The feature that draws the eye on this target is a lone glutamate on a helix, sitting beside a greasy groove. An exposed acid like that looks like an obvious handle for a binder, so keep it in mind while reading the mutants below.

The target is a PqqD family peptide modification chaperone from Actinomycetota, and the binder is a nanobody. Everything here is computed, not measured: models generated the interfaces, and a scoring model predicted from them how each change affects binding.

Target sequence: MTISADTVVGRADVVWRRTFDRVLVRVPGEGVVVELAGTAVALWDRVEQPCRFDDLCAELAGRHGADLGTVTADVAAAVGELTAGGVLDGG

Starting nanobody: QVQLQESGGGLVQAGGSLRLSCAASGSISSINDMGWYRQAPGKEREFVAAIDTEGSTGYADSVKGRFTISRDNAKNTVYLQMNSLKPEDTAVYYCAVHLNSGFKITYWGQGTQVTVSS

The predicted pose of the binder on its target:
Amino acid sequence: MTISADTVVGRADVVWRRTFDRVLVRVPGEGVVVELAGTAVALWDRVEQPCRFDDLCAELAGRHGADLGTVTADVAAAVGELTAGGVLDGG
Amino acid sequence: QVQLQESGGGLVQAGGSLRLSCAASGSISSINDMGWYRQAPGKEREFVAAIDTEGSTGYADSVKGRFTISRDNAKNTVYLQMNSLKPEDTAVYYCAVHLNSGFKITYWGQGTQVTVSS
């Protein structure tokens, strides 16, 4: 999935709970519980406020000292999946 | 949306067999590992079995030799054949689906009850 740099990413209107090291999300219309762990929690935390896709990628890459190209591909995949699942809003 | 449809649970006598199924459907981009966890009353959820896209499997020591995990990639479905069941296998069994992304994202099913009577 391709997401433009200026796409605004934010949290959808979901029920969620933060445990010690993960986030558990339940989307209205229940079928599953979505668990976010590791760097997925950092992504979730950053989009507490709506955020441009390119800013999200740059912040995650900078924060973890990782290659921006690789992070951008991973974030695009994660945002795509989580938006399709109703966890995030994109665009 | 993503749906996990678990089935195959129920009540069975010790020594009996059950076959659990979990079909994943909906807006899933790419599935990596699929597996089963279980939770008995008053206990933490524990790993039972997992299988990757290549068919490589892993099992908890408590179920080795009795349980067999398999998957049908065309149907995005994972199966758990449970033989020689014991009362201590009584638990809610949860399907877990791990996505093939750079992030750790797991989808959990609602669970299916397995009860093994002595």

Numbering simply runs along each chain. The glutamate is target E81. In the starting model, binder F103 fills a pocket lined by target T39, A40, L43, L60, D74, V75 and A78. Around it, CDR3 lies along a target strand, with backbone hydrogen bonds from K104 to A37, T106 to E35 and W108 to V33. I105 and Y107 add side-chain contacts, while S27, S29 and L99 reach the helix end near E81 and A84. Each mutant is compared with the baseline, and a substitution is kept only if it is predicted to beat it.

First mutant: I105H, in the middle of CDR3. Introduced into the baseline, I105H produces a large predicted loss in binding to the target. I105 sits against target L36, A78 and L82, and the model can't place H105 with any confidence. Probably a polar ring is a poor replacement for an aliphatic side chain among those greasy neighbours.

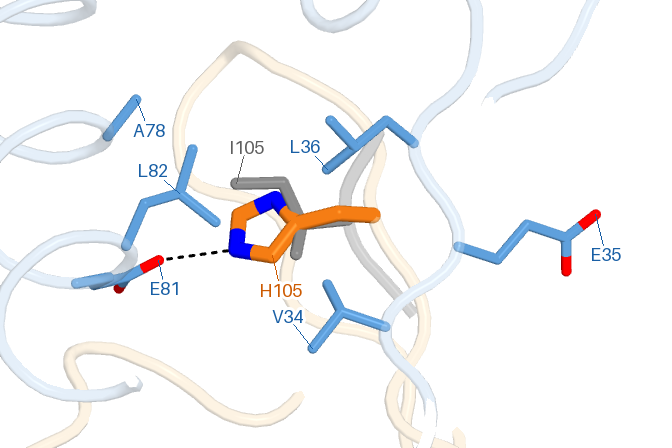
Close-up of I105H near target L36, A78, E81 and L82, with the old side chain gray, the new one orange and the target's residues blue. In every panel, a dashed line is a polar contact in that particular model; some don't hold up in repeat predictions, and the text doesn't count them.

Next, I105Y at the same spot. For this variant, we'd expect binding to be far weaker than the baseline's. Y105 still touches L36 and L82 and gains a hydrogen bond to target E81, but it gives up A78. Tyrosine is much bulkier than isoleucine, which may be what this site can't absorb, and the new bond doesn't make up for it.

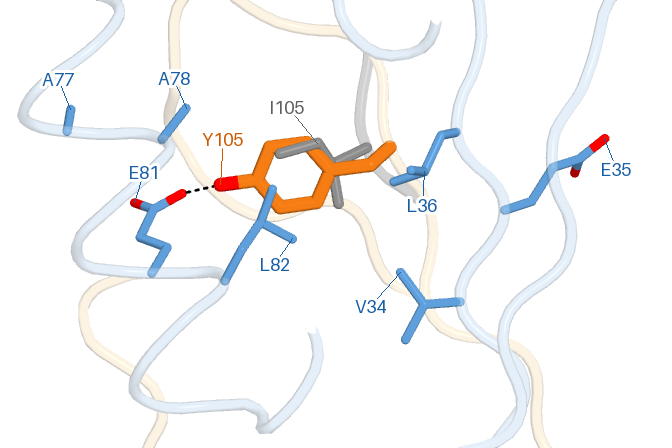
Close-up of I105Y near target L36, A78, E81 and L82.

Then M34R, at the end of CDR1. Here M34R raises predicted binding, so it is kept and the baseline now carries it. Neither M34 nor R34 has a steady target contact. Elsewhere, binder Q3 gains a hydrogen bond to the backbone of target G31, while S29 loses its hydrogen bonds to E81. Any benefit must be indirect, and the contacts don't really explain it.

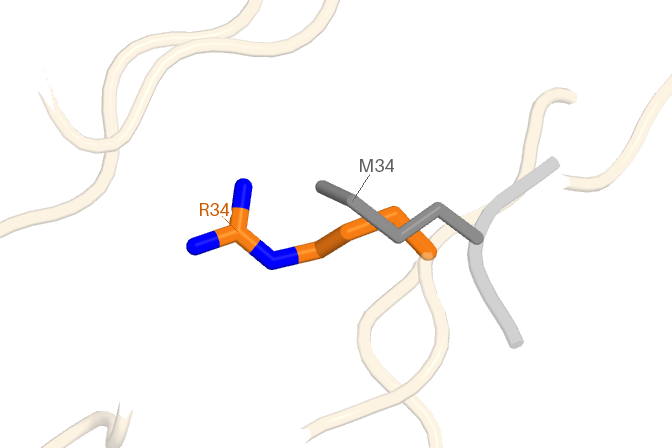
Close-up of M34R, with no target residue close enough to be drawn.

Y107W swaps one CDR3 aromatic for a larger one. Predicted affinity for the target after Y107W: reduced. Y107 lies against target V32 and V34; W107 keeps both and adds G85, yet Q3 loses its bond to G31. The extra bulk may cost more than the added contact returns.

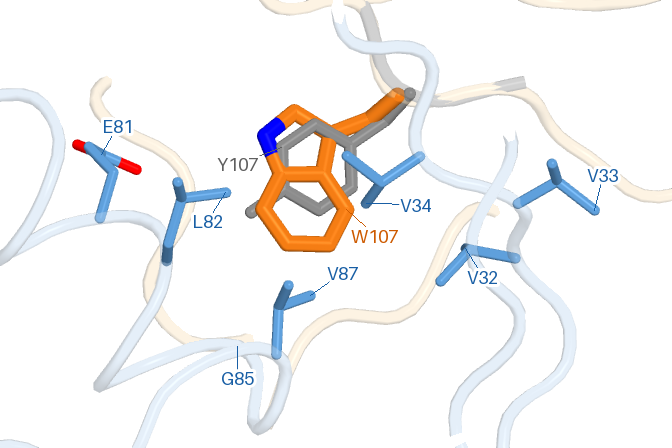
Close-up of Y107W near target V32, V34 and G85.

S30R puts a positive charge in CDR1. Seemingly, the S30R variant's predicted affinity for the target, compared with the baseline's, is about the same. S30 has no steady target contact and neither does R30. A charge that finds no partner has little to offer, which fits the flat result.

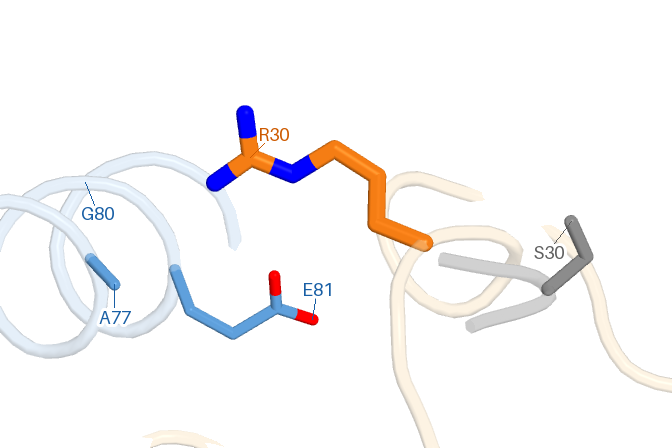
Close-up of S30R near target A77, G80 and E81, with the old binder laid onto the new pose.

Now, when it comes to S29D, also in CDR1, predicted binding to the target stays about where it was. In the current baseline S29 only grazes target E81, and D29 has no steady contact at all. Two acids should repel each other, but there was very little contact here to lose.

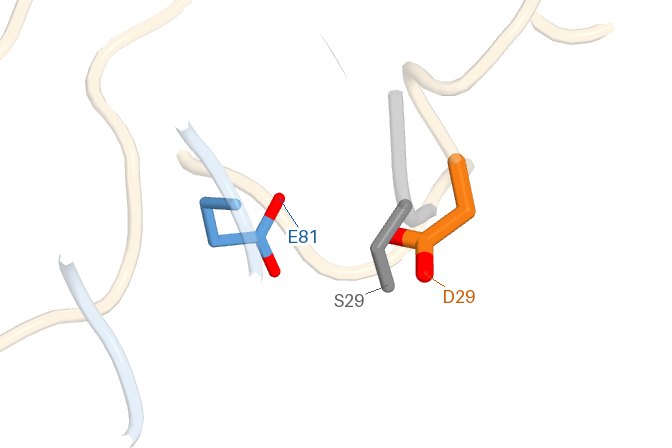
Close-up of S29D near target E81.

Back to 107 with Y107Q. Introduced into the baseline, Y107Q produces a large predicted loss in binding. Q107 keeps V32 but drops V34, and the binder's N-terminal stretch suffers too: Q1 leaves target E30, V2 leaves V32, and Q3 loses its bond to G31. Glutamine has no aromatic ring to cover two valines, a likely part of the problem.

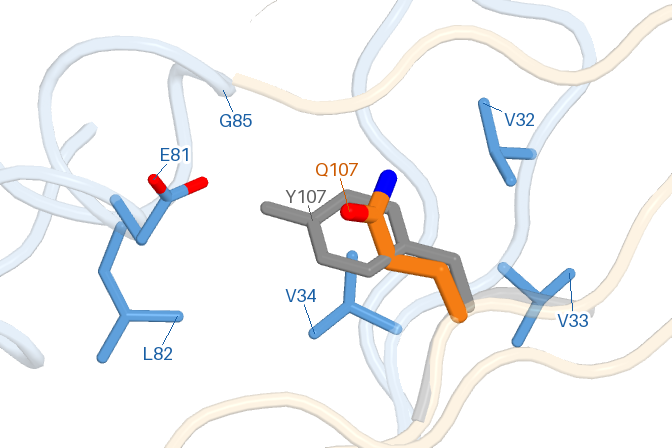
Close-up of Y107Q near target V32 and V34.

Y107R is the charged version. For the Y107R variant, we'd expect binding to be far weaker than the baseline's. The tyrosine's contacts with V32 and V34 have no dependable replacement, because the model doesn't settle on a position for R107. A charged side chain is presumably an awkward neighbour for two valines.

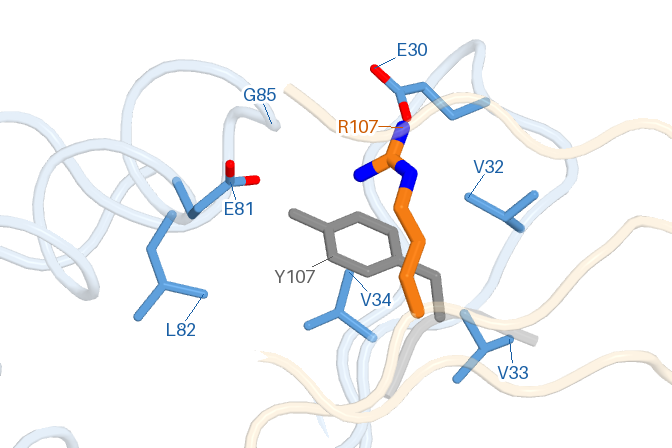
Close-up of Y107R near target E30, V32, V34 and E81.

I105R brings a positive charge close to the glutamate. Here I105R lowers predicted binding, and by a lot. R105 does form a salt bridge with target E81, and Y107 gains a hydrogen bond to it. But 105 loses L36, A78 and L82, L99 lets go of E81, Y107 leaves V32, and Q3 loses G31. The likely reading is that one salt bridge doesn't pay for the lost hydrophobic contact.

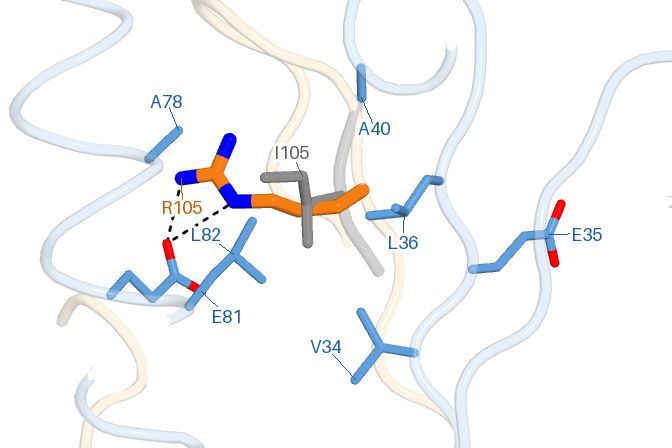
Close-up of I105R near target L36, A78, E81 and L82.

Y107K tries a different positive side chain at 107. Predicted affinity for the target after Y107K: reduced. K107 makes a salt bridge with target E30 and stays against V32, but V34 is lost, along with Q1's contact with E30 and Q3's bond to G31. Again, the charge pairing seems not to replace what the aromatic ring covered.

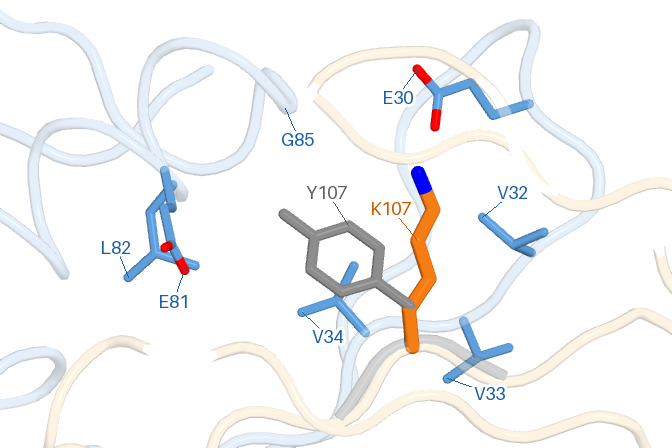
Close-up of Y107K near target E30, V32 and V34.

L99H sits early in CDR3. Seemingly, the L99H variant's predicted affinity for the target is about the same as the baseline's. L99 rests against E81; H99 does too, adding A77 and a hydrogen bond to E81. Meanwhile Q3 loses G31 and Y107 loses V32. The gains and losses may simply offset each other.

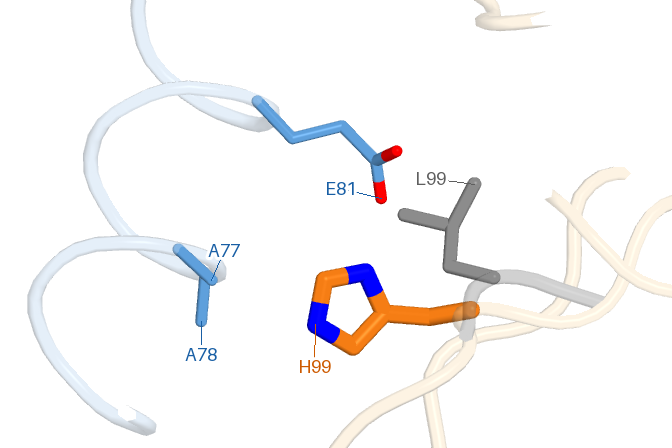
Close-up of L99H near target A77, A78 and E81.

Now, when it comes to K104I, in CDR3 right beside the pocket-filling F103, predicted binding to the target gets worse. K104 bonds backbone to backbone with target A37 and lies against it, and I104 does exactly the same. The listed contacts don't explain the drop.

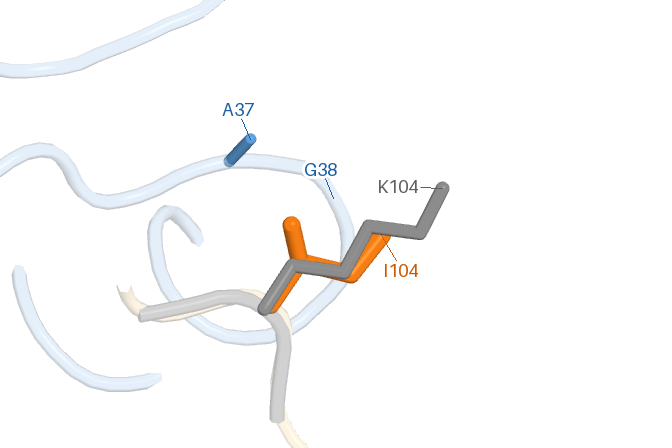
Close-up of K104I near target A37 and G38.

S27T is a small change in CDR1. Introduced into the baseline, S27T produces no clear net change in predicted binding. T27 keeps serine's contact with target A84 and adds a side-chain hydrogen bond to that residue's backbone, while Q110 loses touch with G31. Serine and threonine share a hydroxyl and differ by one methyl, so a small effect is unsurprising.

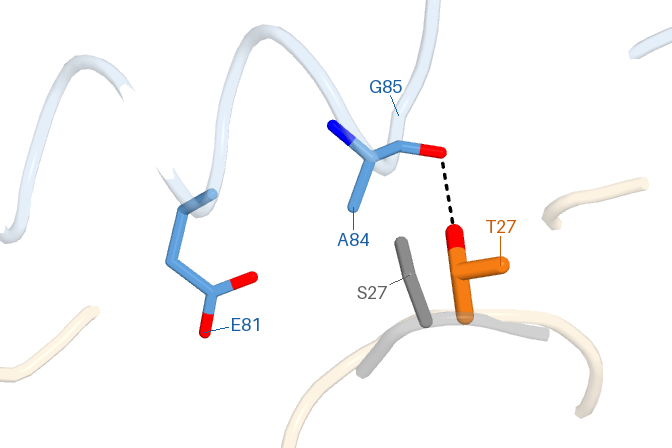
Close-up of S27T near target E81, A84 and G85.

I105L is the mildest swap so far at 105. For the I105L variant, we'd expect binding to be far weaker than the baseline's. L105 touches the same L36, A78 and L82, though Q3 loses G31 and Y107 loses V32. Leucine is as greasy as isoleucine but branches differently, so shape may matter here; the contacts at 105 itself show no difference.

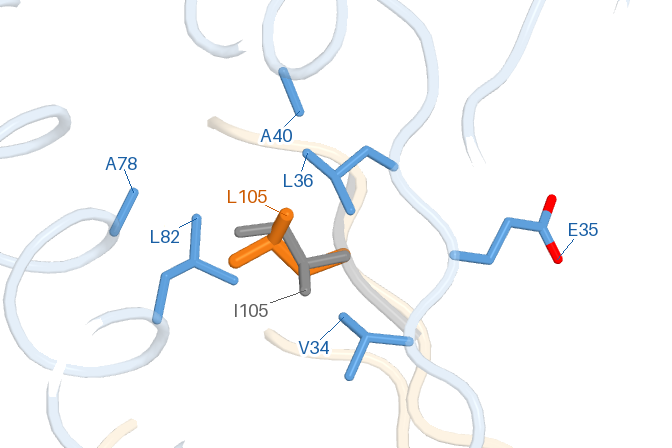
Close-up of I105L near target L36, A78 and L82.

K104P puts a proline next to F103. Here K104P raises predicted binding, so it is kept, and the baseline becomes M34R+K104P. P104 retains both the backbone bond to A37 and the contact with it, and I105 now also reaches A40. Proline is compact and rigid, which might help hold the loop in shape, but that is a guess.

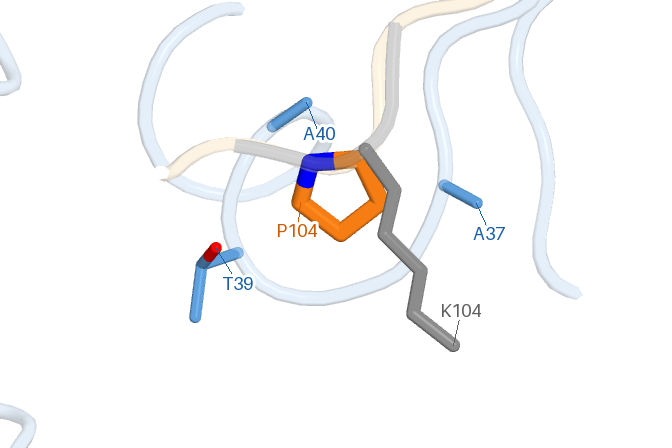
Close-up of K104P near target A37, T39 and A40.

I28F enlarges a CDR1 side chain. Predicted affinity for the target after I28F: reduced. I28 has no steady target contact, whereas F28 lands on E81, with S29 and Y107 making new contacts there too. In exchange, V2 loses E30 and V32, and S27 loses A84. An aromatic ring gains little from an acid, so this looks like a poor trade.

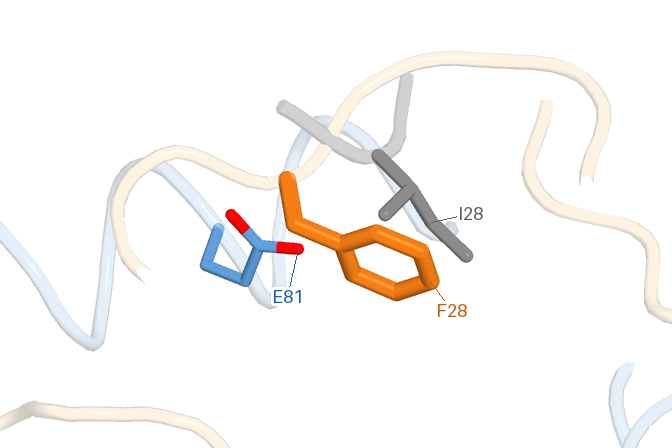
Close-up of I28F near target E81.

S101M, in CDR3, replaces a small side chain with a long one. Seemingly, the S101M variant's predicted affinity for the target is lower than the baseline's. S101 nestles against A77 and A78; M101 keeps A77 but swaps A78 for E81. S29, G102 and Y107 gain hydrogen bonds, while V2, S27 and I105 each lose a contact. The larger side chain may fit less neatly against the small alanines.

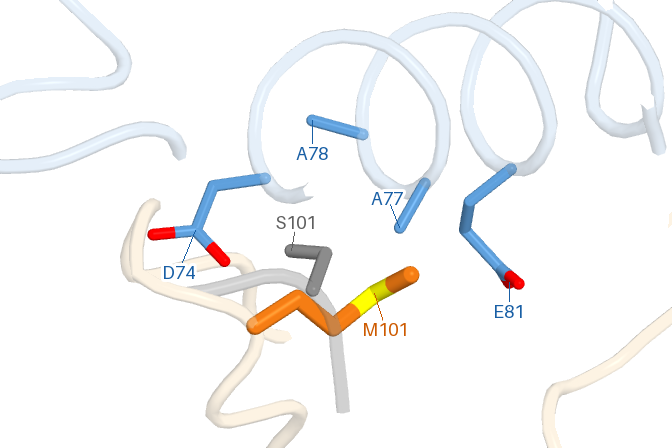
Close-up of S101M near target D74, A77, A78 and E81.

Now, when it comes to P104W, predicted binding to the target gets much worse. W104 keeps the backbone bond to A37 and the contact with it, but V2 and Q3 both lose E30 and S101 loses A78. Tryptophan is far bulkier than proline, and that size is the likeliest culprit.

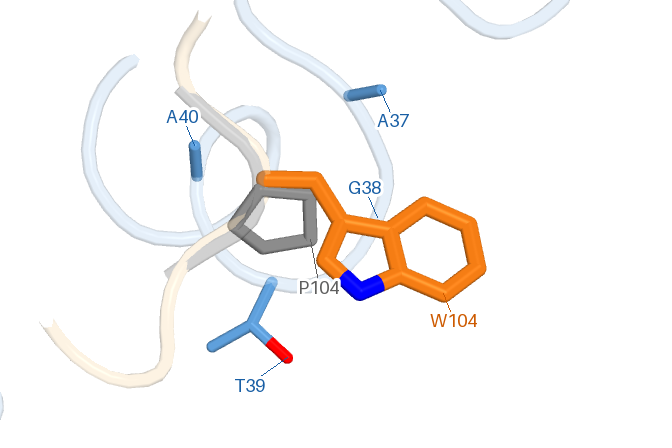
Close-up of P104W near target A37, G38, T39 and A40.

That leaves M34R+K104P as the best design overall, predicted to bind better than the starting nanobody. Whether it really binds is unknown.

Final nanobody: QVQLQESGGGLVQAGGSLRLSCAASGSISSINDRGWYRQAPGKEREFVAAIDTEGSTGYADSVKGRFTISRDNAKNTVYLQMNSLKPEDTAVYYCAVHLNSGFPITYWGQGTQVTVSS

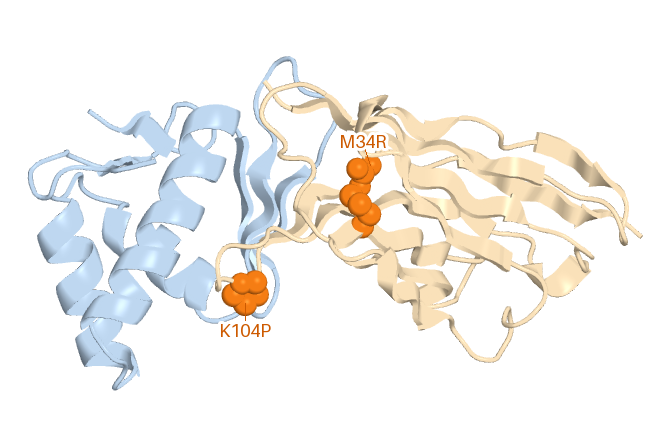
The whole final complex, with the target pale blue, the binder pale orange and the side chains that differ from the start shown as orange spheres.

So what does this target want? The predictions favor a hydrophobic core with strand pairing beside it. F103 fills the pocket and was never varied, so its importance is inferred from its contacts alone. Position 105 wants isoleucine: histidine, tyrosine, arginine and even leucine are all predicted to be far worse. Position 107 wants tyrosine over V32 and V34, since tryptophan, glutamine, arginine and lysine all lose ground.

At 104, where the backbone pairs with A37, proline beats lysine, while isoleucine falls below lysine and tryptophan falls well below proline. Being hydrophobic isn't enough there. Position 101 seems to prefer a small serine, judging from one substitution. Positions 27, 29, 30 and 99 tolerate the single changes tried. R34 helps without touching the target, so residues behind the interface deserve attention too.

Finally, be wary of chasing E81. I105Y, I105R, L99H, I28F and S101M all gain contacts with it, and none is predicted to improve binding. Other contacts shift in those mutants as well, so E81 can't be blamed directly, but the predictions favor keeping the greasy contacts over buying a new polar one.